Q: The target is a DUF2249 domain-containing protein from Actinomycetota: MNQPVEILPTAPQPAEPAGHACGCGGHDDADPVLDVRTIPHAIRHATVFGAFDAIAPGGSLVIVAPHAPRPLLAQLAERAPVDVEYLVEGPDAWHVRITRRTVD

The starting binder is a nanobody: QVQLQESGGGLVQAGGSLRLSCAASGSIDNILNMGWYRQAPGKQRELVAAITTAGYALYANSVKGRFTISRDNAANTVYLQMNSLKPEDTAVYYCNVRILGDSSGSRDYWGQGTQVTVSS

In silico complex, binder last:
């Protein structure tokens, strides 16, 4: 797929308090959650890249995947300096927070 | 098991230049980014610049246009070219390597630091 804008919200999320990890999808209006298990494999990377690119510097995206998505994380890490946090480490689902680093 | 070898610091007059380098070795297979932080006396450590393996760079606003980060992927070495140095740039500069671990996500490794002193 080549139209990621139509799949995910384009608005950046407000910054959230760091260090508050939760397996339930974050707090109030914090991190967007993208469950890639529901996305057809053929469009999965394009969908995740589109969501990641929409995140403001300092913001985070939570990816839910059936296993640790290390190849996908490596590709995202080439697009911007990031921090990665494993919120839930399986065995049925991995919840991975990826944060775009900021200067402040 | 990551080793960081920093070099290039020193004393320089305002307006001068320095080039820092940092070579990473050991268990460095999953580098997410490399970069430089600095810490002046009495202040918190702050990000100066970071760079991805693809060459995408992020700079602190206070150094944009004066500092350039680059890397040699084959040597796993990151460089910071510091031009037009100001007394406010005086700090200990730390090399940072952020690696994706097998568990717990990102792990940071730090150099021992190199002093940069800019005299007026």
């Amino acid at each position: 797929m080549n139209q990621p804008v139509e799949i995910l919200p384009t608005a950046p999320q407000p910054a959230e308090p760091a260090g508050h990890a939760c397996g339930c999808g974050g707090h109030d209006d914090a991190d967007p959650v993208l469950d890639v298990r529901t996305i057809p494999h053929a469009i999965r990377h394009a969908t995740v890249f589109g969501a990641f690119d929409a995140i403001a510097p300092g913001g985070s995206l939570v990816i839910v995947a059936p296993h640790a998505p290390r190849p996908l994380l490596a590709q995202l890490a080439e697009r911007a300096p990031v921090d990665v946090e494993y919120l839930v480490e399986g065995p049925d689902a991995w919840h991975v927070r990826i944060t775009r680093r900021t200067v402040d | 098991q990551v080793q960081l070898q920093e070099s290039g610091g020193g004393l320089v007059q305002a307006g001068g230049s320095l080039r820092l380098s940092c070579a990473a070795s050991g268990s460095i297979d999953n580098i997410l980014n490399m970069g430089w932080y600095r810490q002046a006396p009495g202040k918190q450590r702050e990000l100066v610049a970071a760079i991805t393996t693809a060459g995408y760079a992020l700079y602190a606003n206070s150094v944009k246009g004066r500092f350039t980060i680059s890397r040699d992927n084959a040597a796993n070495t990151v460089y910071l070219q510091m031009n037009s140095l100001k007394p406010e740039d005086t700090a200990v500069y730390y090399c940072n390597v952020r690696i994706l671990g097998d568990s717990s996500g990102s792990r940071d490794y730090w150099g021992q630091g190199t002093q940069v002193t800019v005299s007026s």

Where do they meet?

A: The site spans the target's helical R70, L73 and A77 to R79, a loop at P81, the strand residues from V82 to E89, and the tail from R101 onward. The binder's CDR1 and CDR2 gather around P81, while CDR3 runs along the strand. Numbering is sequential along each chain, not an antibody scheme. Nothing here is measured: structures and outcomes alike are computer predictions.

Q: Do R98I and L100W weaken or strengthen the predicted association?

A: They weaken it, and no reliable pose emerges. In the starting binder, R98 forms a salt bridge with target D83, and L100 nestles among target R70, L73, V84 and Y86. Isoleucine cannot pair charges and tryptophan may be too bulky, but either edit could be responsible.

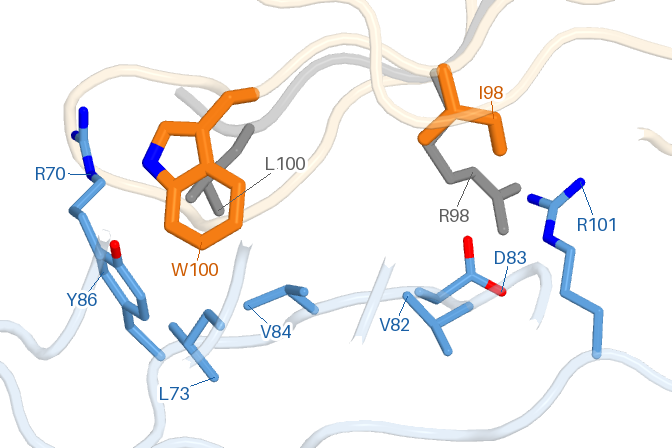
R98I and L100W near target D83, V84 and Y86, with old side chains gray, new ones orange and target residues blue. In every panel, a dashed line is a polar contact in that particular model; some don't hold up in repeat predictions, and the text doesn't count them.

Q: Do Y56R, G101R and S106D tend to improve or spoil modelled binding?

A: They seem to do neither. Binder R56 keeps only target R79 of the tyrosine's partners, and binder R101 loses the backbone hydrogen bond to target R70. Binder D106 sits near the like-charged target D83 but retains its backbone pairing with V84, which may explain the tolerance.

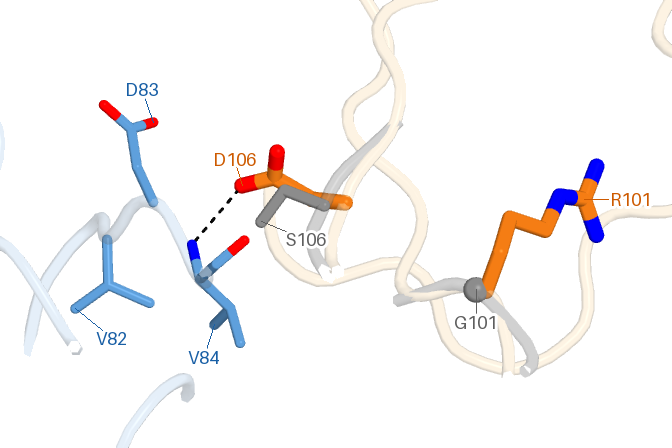
S106D and G101R, with target V82, D83 and V84.

Q: Do N33F and L58Q improve the predicted affinity?

A: No, it drops sharply, leaving no dependable pose. Binder N33 hydrogen-bonds to the target's V82 backbone and R101, which a phenylalanine side chain cannot do. Glutamine also puts a polar group where binder L58 rests against the target's tail.

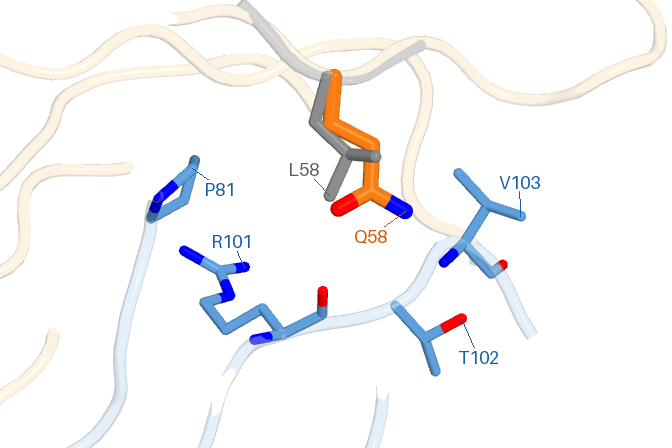
L58Q overlaid on the earlier pose, with target P81, R101, T102 and V103.

Q: With just Y56R and S106D, would the binder be expected to hold on more firmly?

A: No, about as firmly as before. Binder R56 gives up target A80 and P81 but hydrogen-bonds to the R79 backbone. Binder D106 loses serine's hydrogen bond to target D83 while staying paired with V84. Gains and losses may cancel.

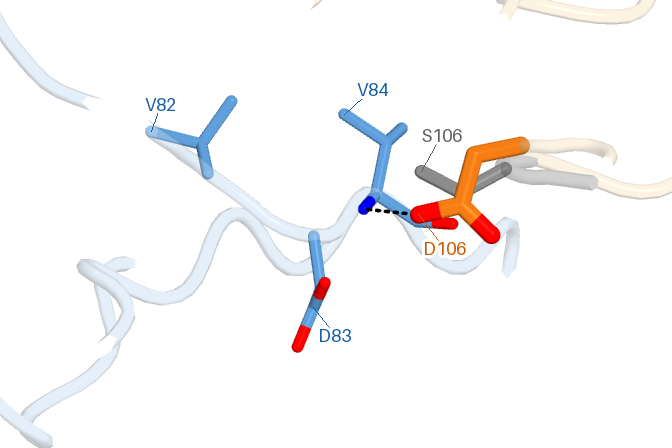
S106D beside target V82, D83 and V84.

Q: Is predicted binding better after T53V and G101Y, or not?

A: It's worse, with no trustworthy pose. Binder T53 has no consistent target contact, and binder G101 bonds to target R70 only through its backbone, so the contacts offer little explanation.

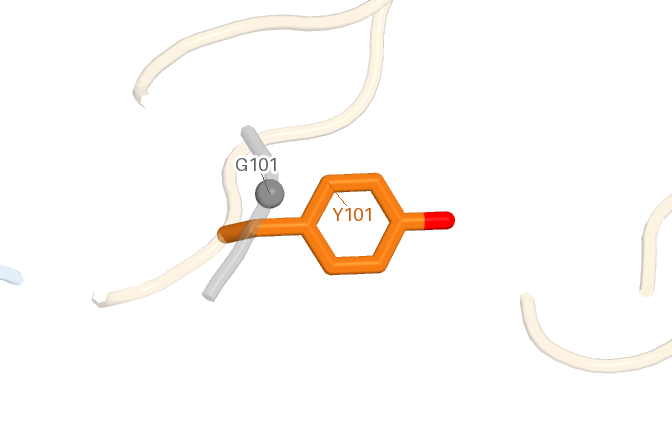
G101Y, with no target residue close enough to draw.

Q: What happens to modelled binding when the binder carries L32P and R98Y?

A: It probably deteriorates greatly, and the pose becomes uncertain. Binder L32 leans on target A77, and proline could distort CDR1 there. Tyrosine also removes the charge that pairs with target D83, so the blame cannot be assigned.

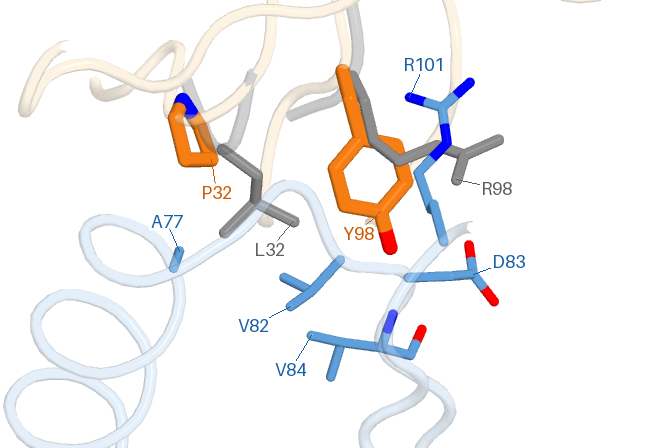
L32P and R98Y overlaid on the earlier pose, with target A77, D83 and R101.

Q: Do L58I and S104G weaken or strengthen the predicted association?

A: They strengthen it, making this the best design so far. Binder I58 trades target T102 for P81 while still touching R101 and V103. Binder G104 keeps its bond to target E89 and adds a backbone hydrogen bond with Y86, perhaps through glycine's flexibility. Both edits carry forward, and either may be helping.

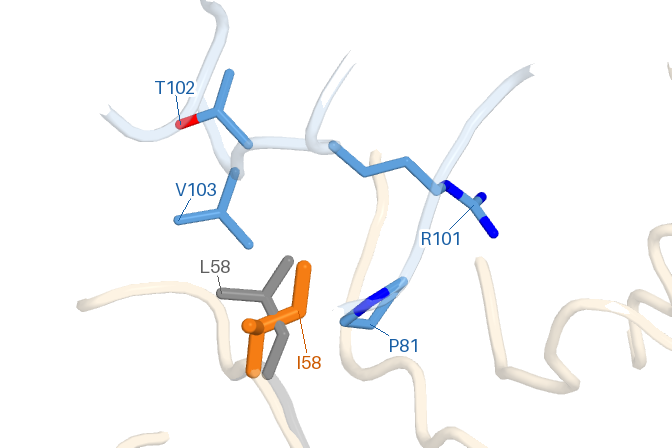
L58I among target P81, R101, T102 and V103.

Q: Do T53S, Y56R and R98Y tend to improve or spoil modelled binding?

A: Neither, it seems. Binder position 53 still only grazes target E78, and R56 touches just R79. Binder Y98 loses the salt bridge to target D83 but hydrogen-bonds to the V84 backbone, while binder N96 and D108 engage target R101. That bridge thus appears replaceable in this setting.

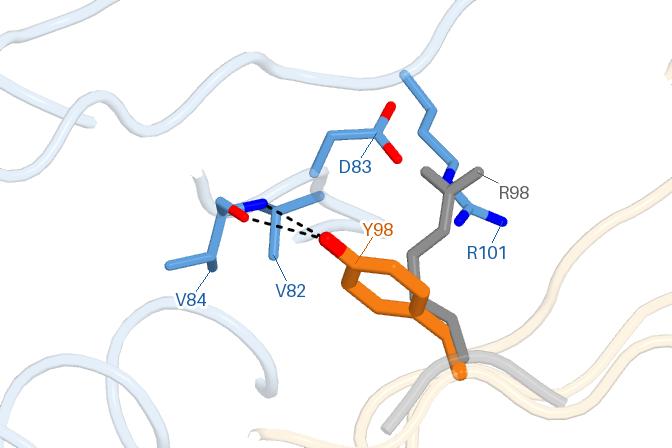
R98Y near target V82, D83, V84 and R101.

Q: Do Y56R and G101R improve the predicted affinity?

A: Yes, it improves, and both join the best design so far. The contacts explain this poorly: binder R56 touches fewer residues than tyrosine, and binder R101 loses backbone bonds to target R70 and Y86. A new hydrogen bond from binder S103 to target E89 may contribute.

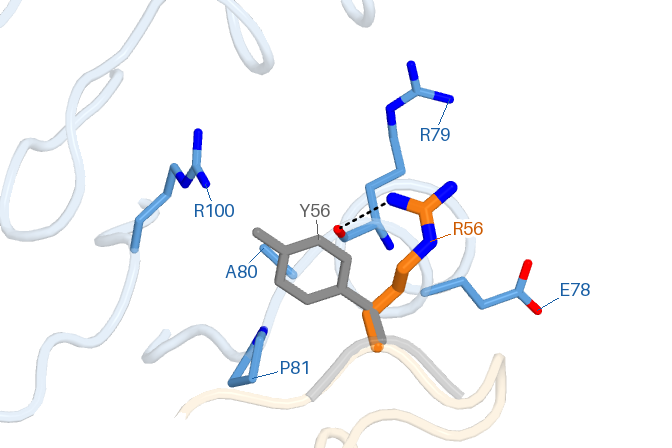
Y56R beside target E78, R79, A80 and P81.

Q: With N33H, A54Y and G104N, would the binder be expected to hold on more firmly?

A: No, far less firmly, and without a credible pose. Histidine may not reproduce binder N33's hydrogen bonds, tyrosine adds bulk against target E78, and asparagine may hinder the backbone bond to target Y86. This step cannot separate them.

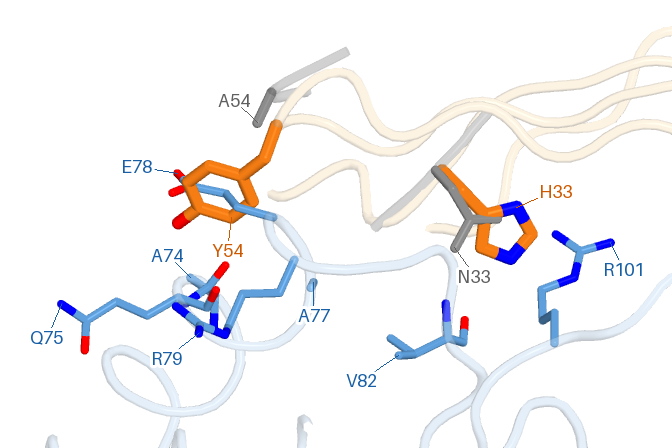
N33H and A54Y overlaid on the earlier pose, with target E78, V82 and R101.

Q: Is predicted binding better after L32I and L100G, or not?

A: It's much worse, and no pose is convincing. Binder L32 touches target A77 and V84, and L100 touches L73 and V84. Glycine strips away one side chain and isoleucine reshapes the other, plausibly loosening this hydrophobic cluster.

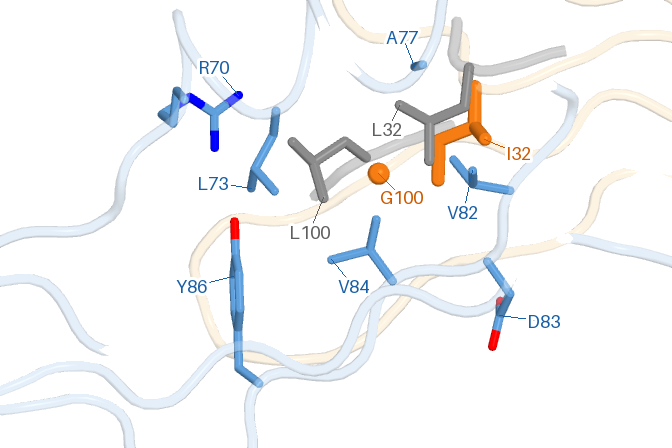
L32I and L100G overlaid on the earlier pose, with target L73, A77 and V84.

Q: What happens to modelled binding when the binder carries N33R and I51V?

A: It probably deteriorates severely, and the binder docks differently. Binder R33 bonds to the target's E78 backbone instead of V82 and R101. Since binder I51 only brushes target P81, the long, positive arginine is the likelier cause, though it is not isolated.

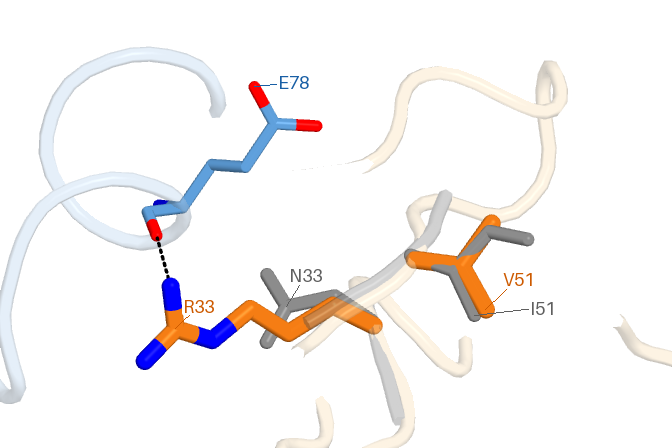
N33R and I51V with target E78, the earlier binder overlaid.

Q: Do G104M and S106N weaken or strengthen the predicted association?

A: They weaken it. Binder M104 loses glycine's backbone bond with target Y86. Binder N106 stays paired with target V84 but no longer hydrogen-bonds to D83, and binder S103 releases target E89. CDR3 may fit the strand less closely.

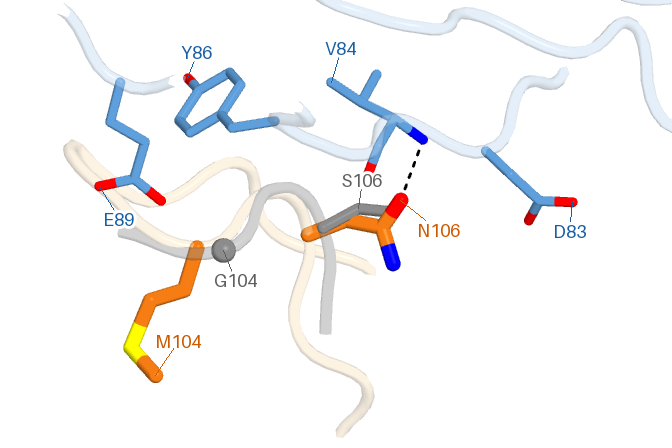
G104M and S106N along target D83, V84, Y86 and E89.

Q: Do L32K and S103T tend to improve or spoil modelled binding?

A: They tend to spoil it badly, leaving the pose unresolved. Lysine brings a charge to the nonpolar target A77 and V84. Threonine keeps the hydroxyl that binder S103 offers target E89, so lysine seems the likelier problem.

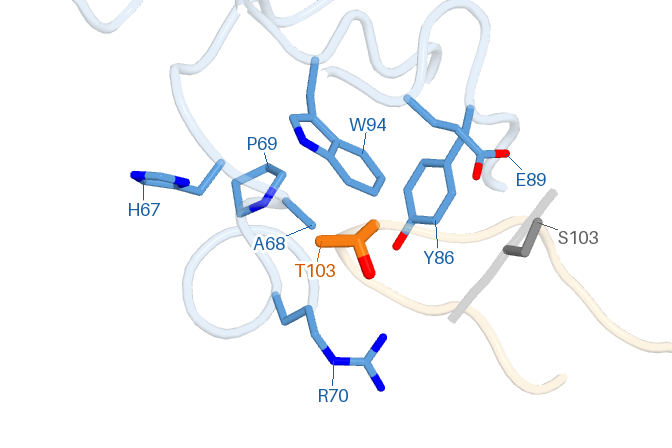
S103T overlaid on the earlier pose, with target R70, Y86 and E89.

Q: Do N33E, R98Y and G104N improve the predicted affinity?

A: No, it falls steeply. Binder E33 gains a salt bridge with target R101 but loses P81 and the V82 backbone. It and binder Y98 now touch target H20, while binder N104 loses the bond with target Y86. The new charge pair apparently cannot offset these changes.

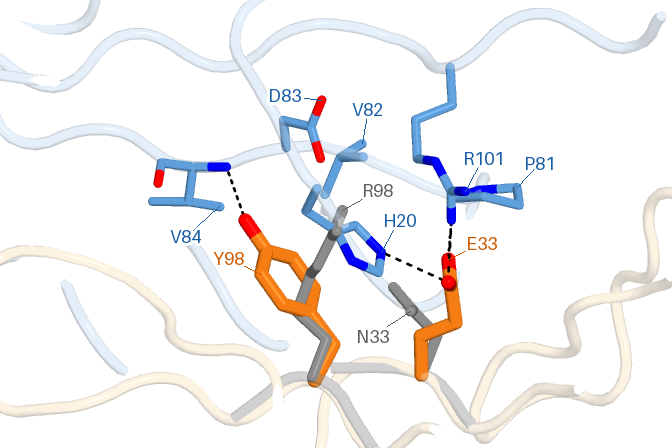
N33E and R98Y with target H20, D83 and R101, the earlier binder overlaid.

Q: With Y59W and S106P, would the binder be expected to hold on more firmly?

A: No, much less firmly. Binder position 59 only skims target V103 either way. Proline has no backbone NH, and binder P106 loses the hydrogen bonds to target D83 and V84, the most plausible cause. Binder N33 and A50 also lose target P81.

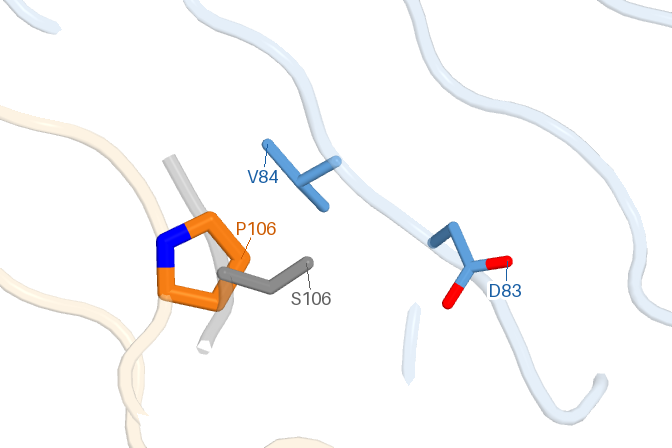
S106P beside target D83 and V84.

Q: Is predicted binding better after A54L, R56S and R101S, or not?

A: It's worse. Binder L54 still touches target E78, while binder S56 and S101 make hydrogen bonds with target R79 and R70, respectively. Those contacts hardly explain the decline, although the bond from binder S103 to target E89 disappears again.

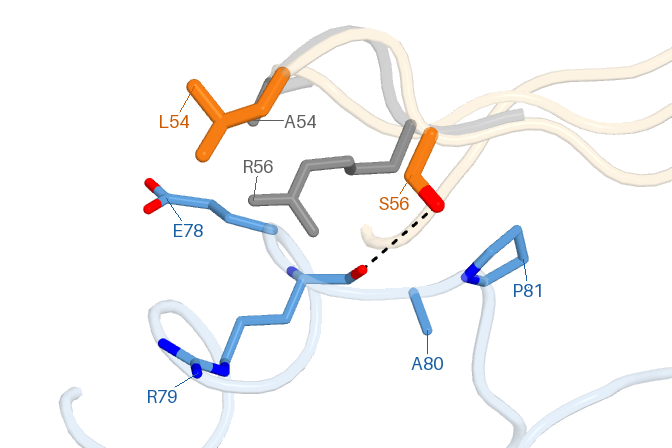
A54L and R56S near target E78, R79, A80 and P81.

Q: What happens to modelled binding when the binder carries I58Y and S103K?

A: It probably deteriorates a great deal. Binder Y58 keeps target P81 and V103 but loses target R101, as does binder N33. Binder K103 barely reaches target E89 despite their opposite charges, forfeiting serine's hydrogen bond. Both replacements may be too large.

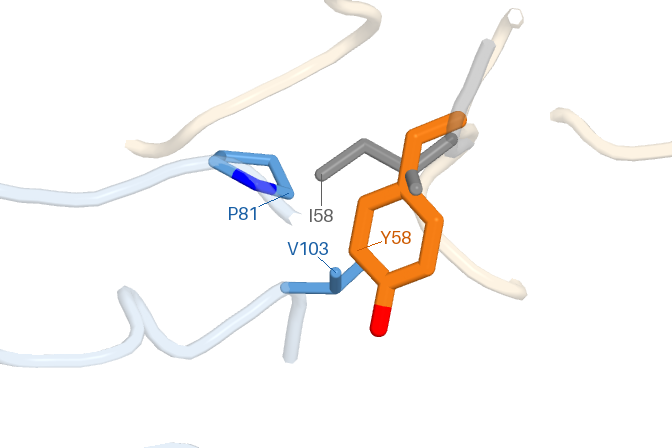
I58Y with target P81 and V103, the earlier binder overlaid.

Q: Do T53S, R98K and S106D weaken or strengthen the predicted association?

A: They strengthen it, and all three are kept. Binder S53 remains peripheral, K98 preserves the salt bridge to target D83, and D106 stays paired with target V84 while facing D83's like charge. The contacts do not reveal the source of the gain.

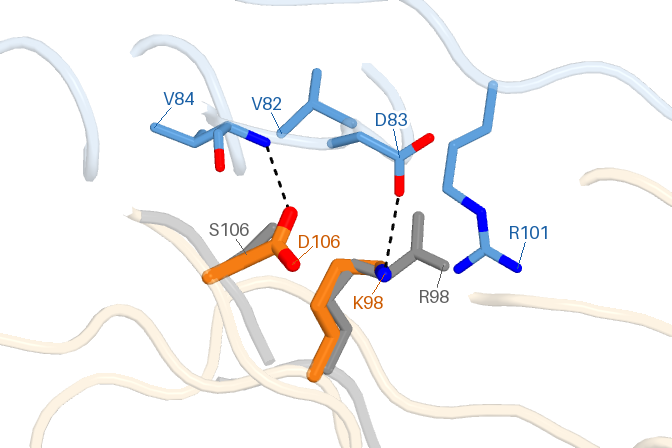
R98K and S106D near target V82, D83, V84 and R101.

Q: Which design comes out best overall?

A: That one, carrying T53S, Y56R, L58I, R98K, G101R, S104G and S106D. It is predicted to bind far better than the start, with a confidently modelled interface.

Its sequence is: QVQLQESGGGLVQAGGSLRLSCAASGSIDNILNMGWYRQAPGKQRELVAAITSAGRAIYANSVKGRFTISRDNAANTVYLQMNSLKPEDTAVYYCNVKILRDSGGDRDYWGQGTQVTVSS

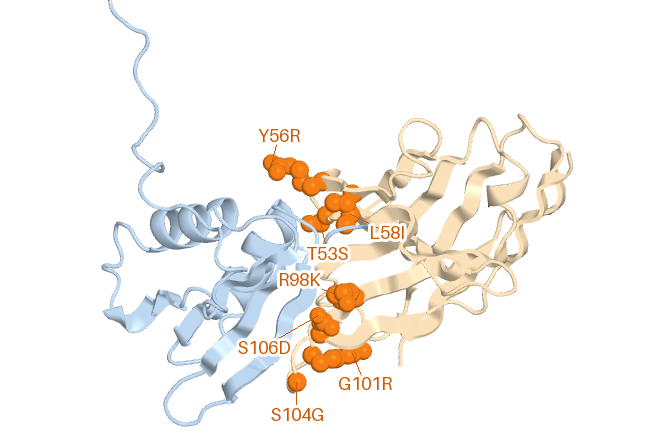
The final complex, with the target pale blue, the binder pale orange and the changed side chains as orange spheres.

Q: What does this target want from a binder?

A: The predictions favor asparagine at binder position 33, bonding to the target's V82 backbone and R101, and leucines at binder 32 and 100, covering target L73, A77 and V84. Every variant changing these fares worse, though always with other edits present. Around target P81, they favor compact side chains such as binder A50, T52 and I58.

Along the target's strand, they favor backbone hydrogen bonds: glycine at binder 104 pairs with Y86, and serine or aspartate at binder 106 pairs with V84. The best design also matches binder K98 to target D83, binder D102 to target R70, and binder S103 to target E89. Its arginines at 56 and 101 arrive together with a predicted gain, for unclear reasons.

The predictions argue against proline at binder 106, large or charged residues at 33, and disturbing the leucine cluster, and they suggest caution with bulk at 58, 103 and 104.